The target is an archaeal MoaD/ThiS family protein.

Target sequence: MELSIKIRAETEQEMRLRVADDVTYEQVLEELGINREEVLVLRNGVSVPDDEHVAEKGALNAEITIIRIVSRG

Starting minibinder sequence: QNKIEILIDIIKTVIKLISSGQLSKRKIRLVGEQWKLWYEKIMRESEFYSEKDLKEFKELYNELMNLVRRKLAQ

In silico complex, binder last:
Amino acid sequence: MELSIKIRAETEQEMRLRVADDVTYEQVLEELGINREEVLVLRNGVSVPDDEHVAEKGALNAEITIIRIVSRG
Amino acid sequence: QNKIEILIDIIKTVIKLISSGQLSKRKIRLVGEQWKLWYEKIMRESEFYSEKDLKEFKELYNELMNLVRRKLAQ
Repeated sequence: MELSIKIRAETEQEMRLRVADDVTYEQVLEELGINREEVLVLRNGVSVPDDEHVAEKGALNAEITIIRIVSRG
Repeated sequence: QNKIEILIDIIKTVIKLISSGQLSKRKIRLVGEQWKLWYEKIMRESEFYSEKDLKEFKELYNELMNLVRRKLAQ
């Protein structure tokens, strides 16, 4: 499946990422090299559990927002 | 989209997440520390932002910090 990812801090970064159909949110963070303790992960404006599969909320047009709560600046 | 507009949008979301109990106390503390730094940075650059955006940012920042303080005291 293809994900649309928005990474938000002082600046905003957008990207697309191709992942397995059974991917979890923590696996997405791992692929991006992001420490899960430094971010908030949202799907449709709502916080999601690390171990939930992305496809559980639908595989089409999956838009994920990652908000950094620790900035390395 | 400039820096203050991005931070205004993010802070509204973070306030909602903290209010709804979606963040651990550890992450709430990190939010408080990070937003204090961002607030200070924005205020040092205040001449680059509209008075409307600065007013809104200050109000949201005060709301966030009050919320963080309350949650950490529980």

All structures and binding effects described here are predicted by computation, and none has been measured.

## Design 1: position 6

The binder's Ile6, in its first helix, rests against the target's Glu10, Thr11 and Glu12. What does leucine in place of Ile6 do to binding?

Result: It greatly strengthens predicted binding, and this becomes the working design. Leucine touches the same target residues, so the contacts alone do not explain the gain. It branches farther from the backbone than isoleucine and is more at home in a helix, so a better fit or a steadier helix may be responsible.

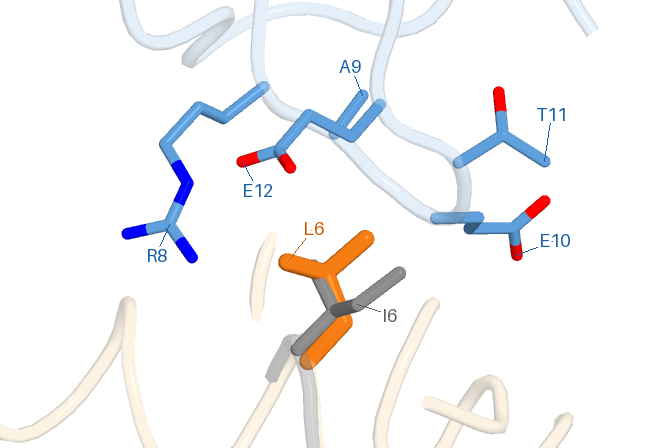
Leucine (orange) in place of Ile6 (gray), with target residues Arg8 through Glu12 (blue). Throughout, dashed lines are the polar contacts of just the one model drawn; only those that persist from model to model count as bonds in the text.

## Design 2: position 17

Farther along that helix, Leu17 meets Leu42 on a target strand. Does the variant with alanine in place of Leu17 lose affinity?

Result: Yes, predicted affinity falls sharply, and leucine stays. Alanine only grazes the target's Leu40, and the binder's Leu6 loses touch with Glu12. A methyl group is probably too short to cover the hydrophobic surface around Leu42.

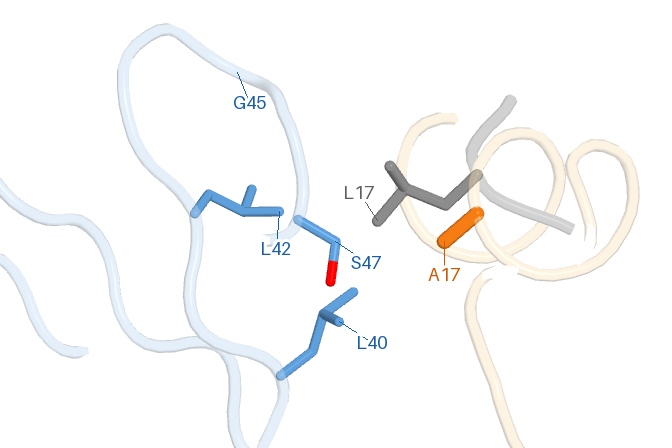
Alanine in place of Leu17, near the target's Leu40, Leu42, Gly45 and Ser47.

## Design 3: position 37

Leu37, in the binder's second helix, makes no lasting contact with the target. Is it fair to say that lysine in place of Leu37 outperforms the working design?

Result: It is; predicted binding improves, and Lys37 joins Leu6 in the working design. Lysine also stays clear of the target, so any benefit appears indirect. A charged side chain may suit this part of the binder better than a hydrophobic one.

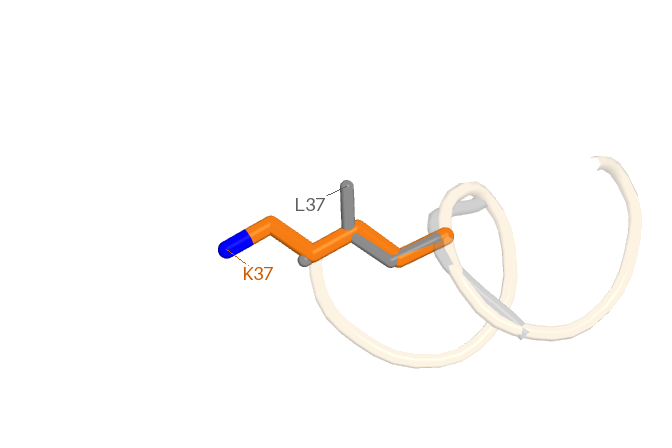
Lysine in place of Leu37, with no target residue near enough to show.

## Design 4: position 17

Consider again the binder's Leu17, lying against the target's Leu42. With isoleucine in place of Leu17, does the binder attach better than before?

Result: No, it is predicted to attach about as before, and leucine is retained. Isoleucine keeps the Leu42 contact. Elsewhere, the binder's Lys3 gains a salt bridge to the target's Glu10, while Leu6 slips from Glu10 and the binder's Leu30 from the target's Ile69. Position 17 seems to accept either branching pattern in a hydrophobic side chain of this size.

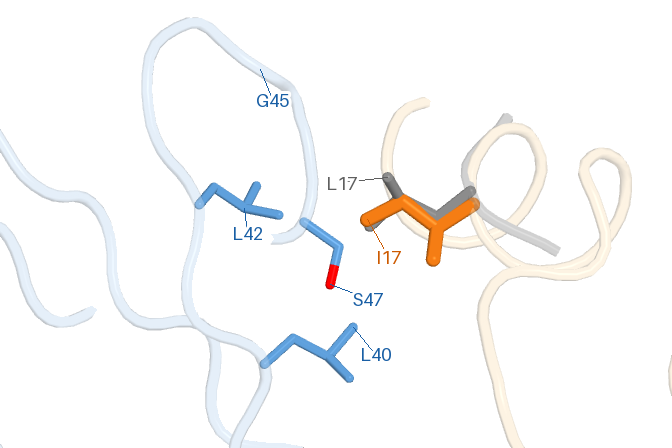
Isoleucine in place of Leu17, near the target's Leu40, Leu42, Gly45 and Ser47.

## Design 5: position 9

Asp9, in the binder's first helix, forms a salt bridge with Arg8 on a target strand. What is the expected outcome of serine in place of Asp9?

Result: Probably diminished binding, so aspartate remains. Serine forms a hydrogen bond with Arg8 but carries no charge. The likely cost is the lost attraction between a negative carboxylate and the positive arginine.

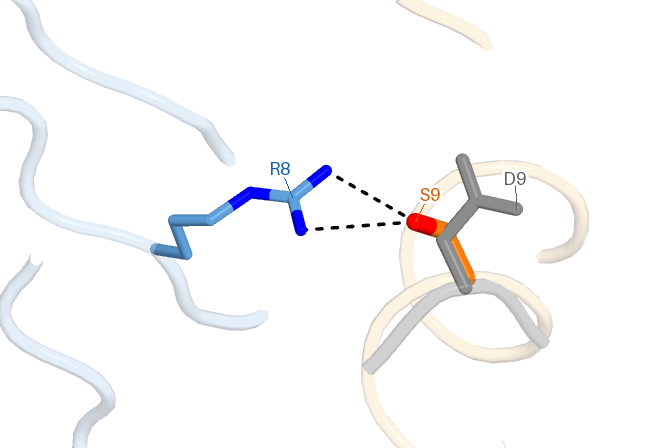
Serine in place of Asp9, beside the target's Arg8.

## Design 6: position 9

A much larger side chain can also face the target's Arg8, the salt-bridge partner of the binder's Asp9. What does tyrosine in place of Asp9 do to binding?

Result: It weakens predicted binding greatly, and Asp9 is kept. Tyrosine both hydrogen-bonds to Arg8 and lies against it, while the binder's Leu30 loses contact with the target's Ile69. As with serine, a neutral group seems a poor replacement for the charge, and the bulky ring may add a problem of fit.

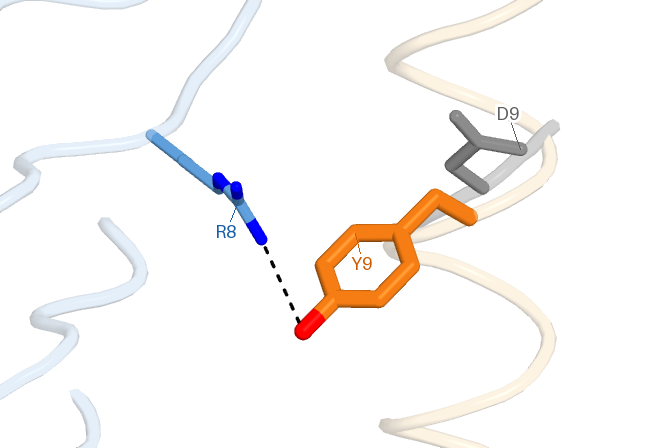
Tyrosine in place of Asp9, beside the target's Arg8.

## Design 7: position 27

Lys27, in the binder's second helix, hydrogen-bonds to the backbone of the target's Arg36 and Val39 and leans against Glu37 and Ile69. Does the variant with tryptophan in place of Lys27 lose affinity?

Result: Yes, the predicted loss is large, and lysine stays. The variant cannot be placed reliably on the target, so its contacts are unknown. Lysine's slender chain can bring an amino group to several backbone oxygens at once, which a broad, rigid ring is unlikely to match.

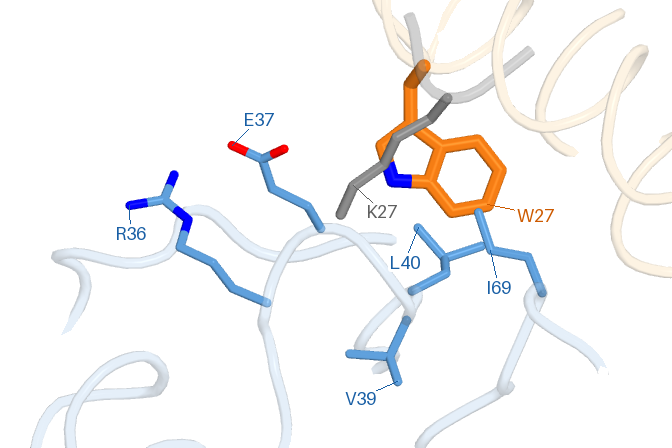
Tryptophan in place of Lys27, with the target's Arg36, Glu37, Val39, Leu40 and Ile69.

## Design 8: position 23

Leu23, in the loop between the binder's first and second helices, sits against the target's Leu40. Does glutamate in place of Leu23 outperform the working design?

Result: No, it is predicted to underperform by a wide margin and is set aside. Glutamate still touches Leu40 and hydrogen-bonds to the target's Ser47, which the binder's Leu17 now also reaches. However, the binder's Gln22 loses its hold on Ser47, backbone hydrogen bond included, and Leu6 loses the target's Glu10. The new bond apparently displaces an existing one while putting a charge against a hydrophobic surface.

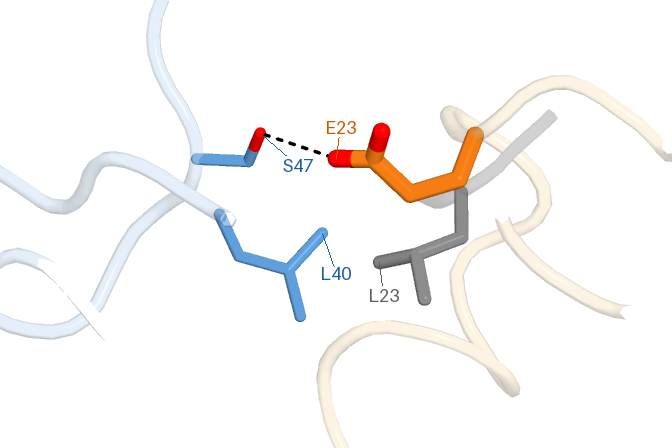
Glutamate in place of Leu23, with the target's Leu40 and Ser47.

## Design 9: position 6

In the working design, Leu6 lies along the target's Glu10 and Thr11. With phenylalanine in place of Leu6, does the binder attach better?

Result: No, it is predicted to attach far less well, and leucine remains. The modelled arrangement is too uncertain to yield contacts. The ring may be too large for the space beside this target loop.

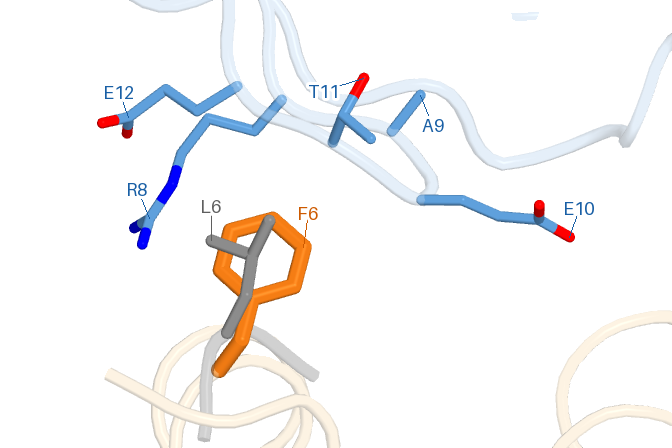
Phenylalanine in place of Leu6, with target residues Arg8 through Glu12.

## Design 10: position 6

The starting residue now returns to this site beside the target's Glu10 and Thr11, with Lys37 present in the binder. What is the expected outcome of isoleucine in place of Leu6?

Result: Probably much diminished binding, so Leu6 stays. Isoleucine touches the same residues, and again the contacts offer no explanation. The agreement with the first design suggests that side-chain shape or helix preference matters here, beyond hydrophobicity.

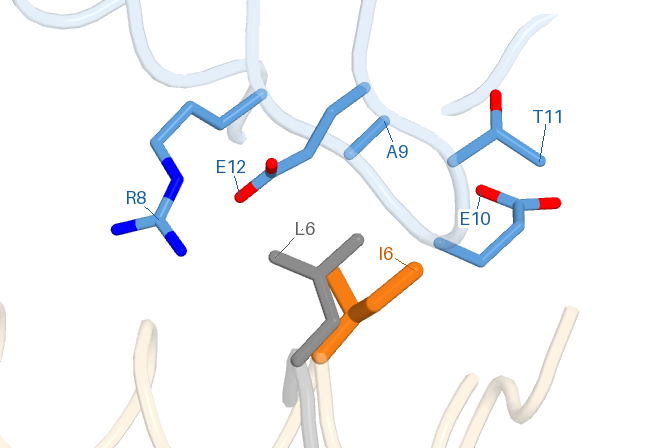
Isoleucine in place of Leu6, with target residues Arg8 through Glu12.

## Design 11: position 27

The binder's Lys27 reaches the backbone of the target's Arg36 and Val39, passing Glu37 and Ile69. What does glutamate in place of Lys27 do to binding?

Result: It severely weakens predicted binding, and lysine is retained. No dependable bound arrangement emerges. Glutamate cannot donate hydrogen bonds to backbone oxygens and may be repelled by Glu37. Together with tryptophan, it suggests that this site needs a slim, positively charged donor.

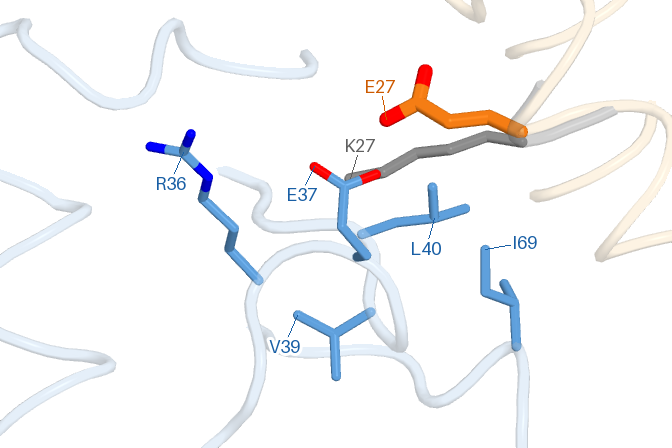
Glutamate in place of Lys27, overlaid on the earlier design's pose, with the target's Arg36, Glu37, Val39, Leu40 and Ile69.

## Design 12: position 30

Leu30, in the binder's second helix, nestles against Ile69 and Val70 near the end of the target chain. Does the variant with tryptophan in place of Leu30 lose affinity?

Result: Yes, it loses a great deal of predicted affinity, and leucine stays. Tryptophan keeps both partners and hydrogen-bonds to the backbone of the target's Glu37. The binder's Trp38 shifts from Ala9 toward Val70 and Ser71, while Lys27 no longer rests on Ile69, nor Gln22 on Ser47. The large ring probably pushes the surrounding interface out of position.

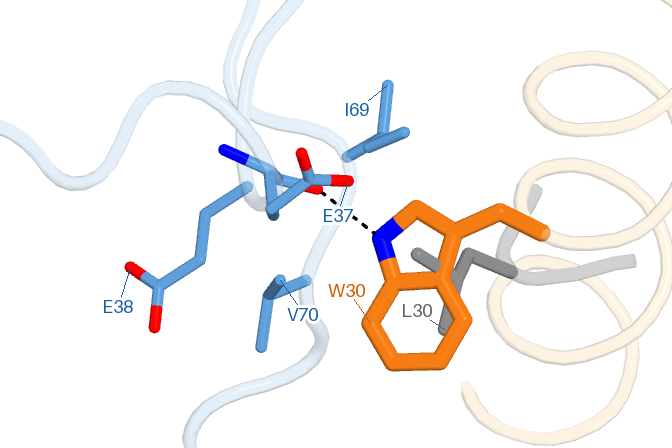
Tryptophan in place of Leu30, with the target's Glu37, Glu38, Ile69 and Val70.

## Design 13: position 17

Return to the binder's Leu17 and its target partner, Leu42. Is it fair to say that phenylalanine in place of Leu17 outperforms the working design?

Result: It is not; predicted binding is weaker, and Leu17 remains. The ring spreads across the target's Leu40, Leu42 and Val46, but the binder's Gln22 loses Ser47 and Leu30 loses Ile69. Added bulk seems to cost more nearby than it gains. With alanine and isoleucine, this points to a preference for a medium-sized hydrophobic residue.

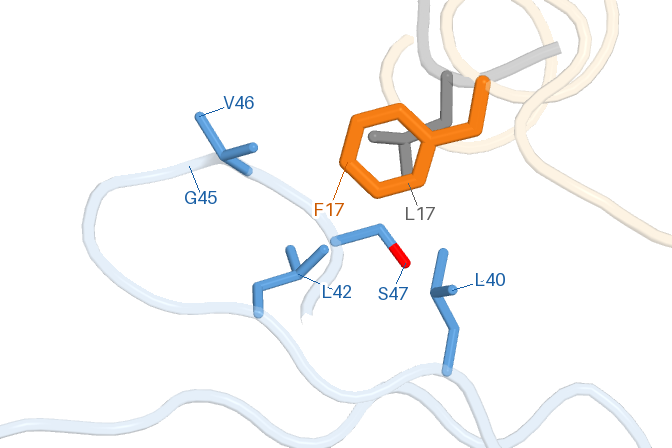
Phenylalanine in place of Leu17, with the target's Leu40, Leu42, Gly45, Val46 and Ser47.

## Design 14: position 30

The binder's Leu30 covers the target's Ile69 and Val70 from within a helix. With proline in place of Leu30, does the binder attach better?

Result: No, predicted attachment is far poorer, and leucine is kept. Proline only brushes those residues. It has little reach and lacks the backbone hydrogen that a helix uses for bonding, so both the contact and the helix may suffer.

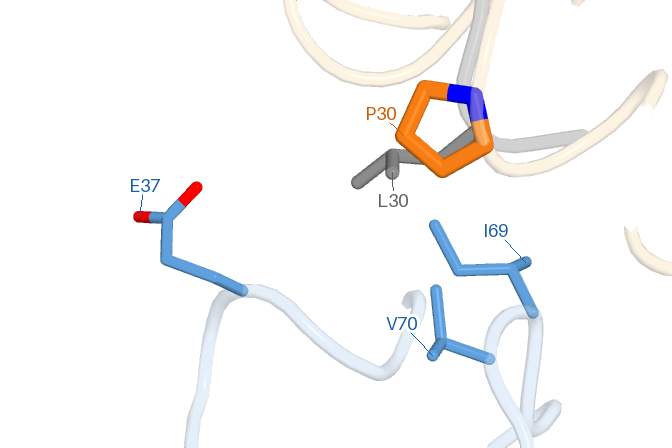
Proline in place of Leu30, with the target's Glu37, Ile69 and Val70.

## Design 15: position 26

Arg26, in the binder's second helix, forms a salt bridge with the target's Glu37. What is the expected outcome of glutamine in place of Arg26?

Result: Probably unchanged binding, and the working design keeps arginine. Glutamine makes only glancing contact with Glu37. Unlike the bridge at Asp9, this one appears dispensable, perhaps because surrounding water competes for its charges.

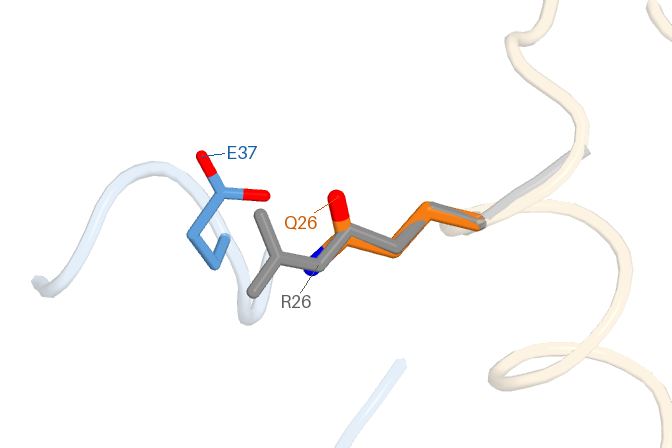
Glutamine in place of Arg26, beside the target's Glu37.

## Design 16: position 11

Ile11, in the binder's first helix, has no persistent partner on the target. What does alanine in place of Ile11 do to binding?

Result: It strengthens predicted binding, and Ala11 enters the working design. Alanine does not engage the target either, so contacts cannot account for the gain. Its strong preference for helices may steady the segment that presents Asp9 and Ile10.

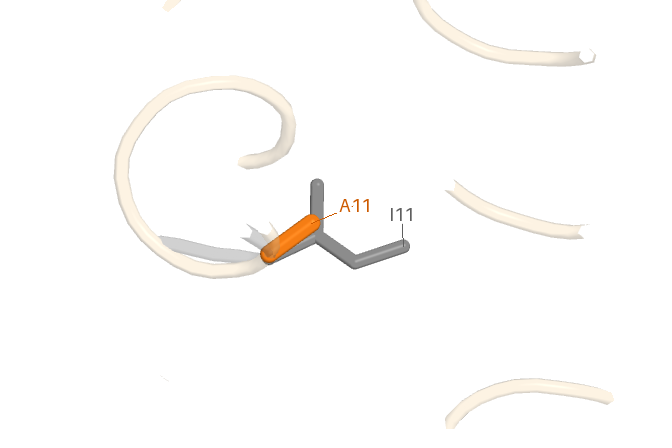
Alanine in place of Ile11, with no target residue near enough to show.

## The final design

The best design overall carries Leu6, Ala11 and Lys37. It is predicted to bind far better than the starting design, with a confidently modelled interface.

Final sequence: QNKIELLIDIAKTVIKLISSGQLSKRKIRLVGEQWKKWYEKIMRESEFYSEKDLKEFKELYNELMNLVRRKLAQ

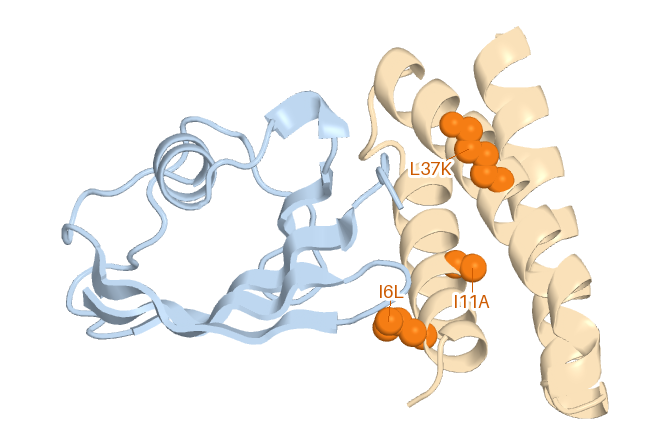
The final complex, with the target pale blue, the binder pale orange and the substituted side chains as orange spheres.

## What does this target want from a binder?

The predictions favor medium-sized aliphatic side chains: leucine at binder position 6 beside the target's Thr11, leucine or isoleucine at 17 against Leu42, leucine at 23 against Leu40, and leucine at 30 against Ile69 and Val70. They also favor aspartate at 9 facing Arg8, and lysine at 27 reaching the backbone of Arg36 and Val39. The charge at 26 appears optional. Away from the target, alanine at 11 and lysine at 37 are preferred.

The binder's Lys3, Ile10, Thr13, Gln22, Val31, Gln34, Trp38 and Lys41 complete the modelled interface, but their preferences are untested.

The predictions argue against aromatic rings at 6, 9, 17, 27 and 30, isoleucine at 6, serine at 9, alanine at 17, proline at 30, and glutamate at 23 or 27. On this surface, they favor preserving the fit of neighboring residues over adding contacts at a single position.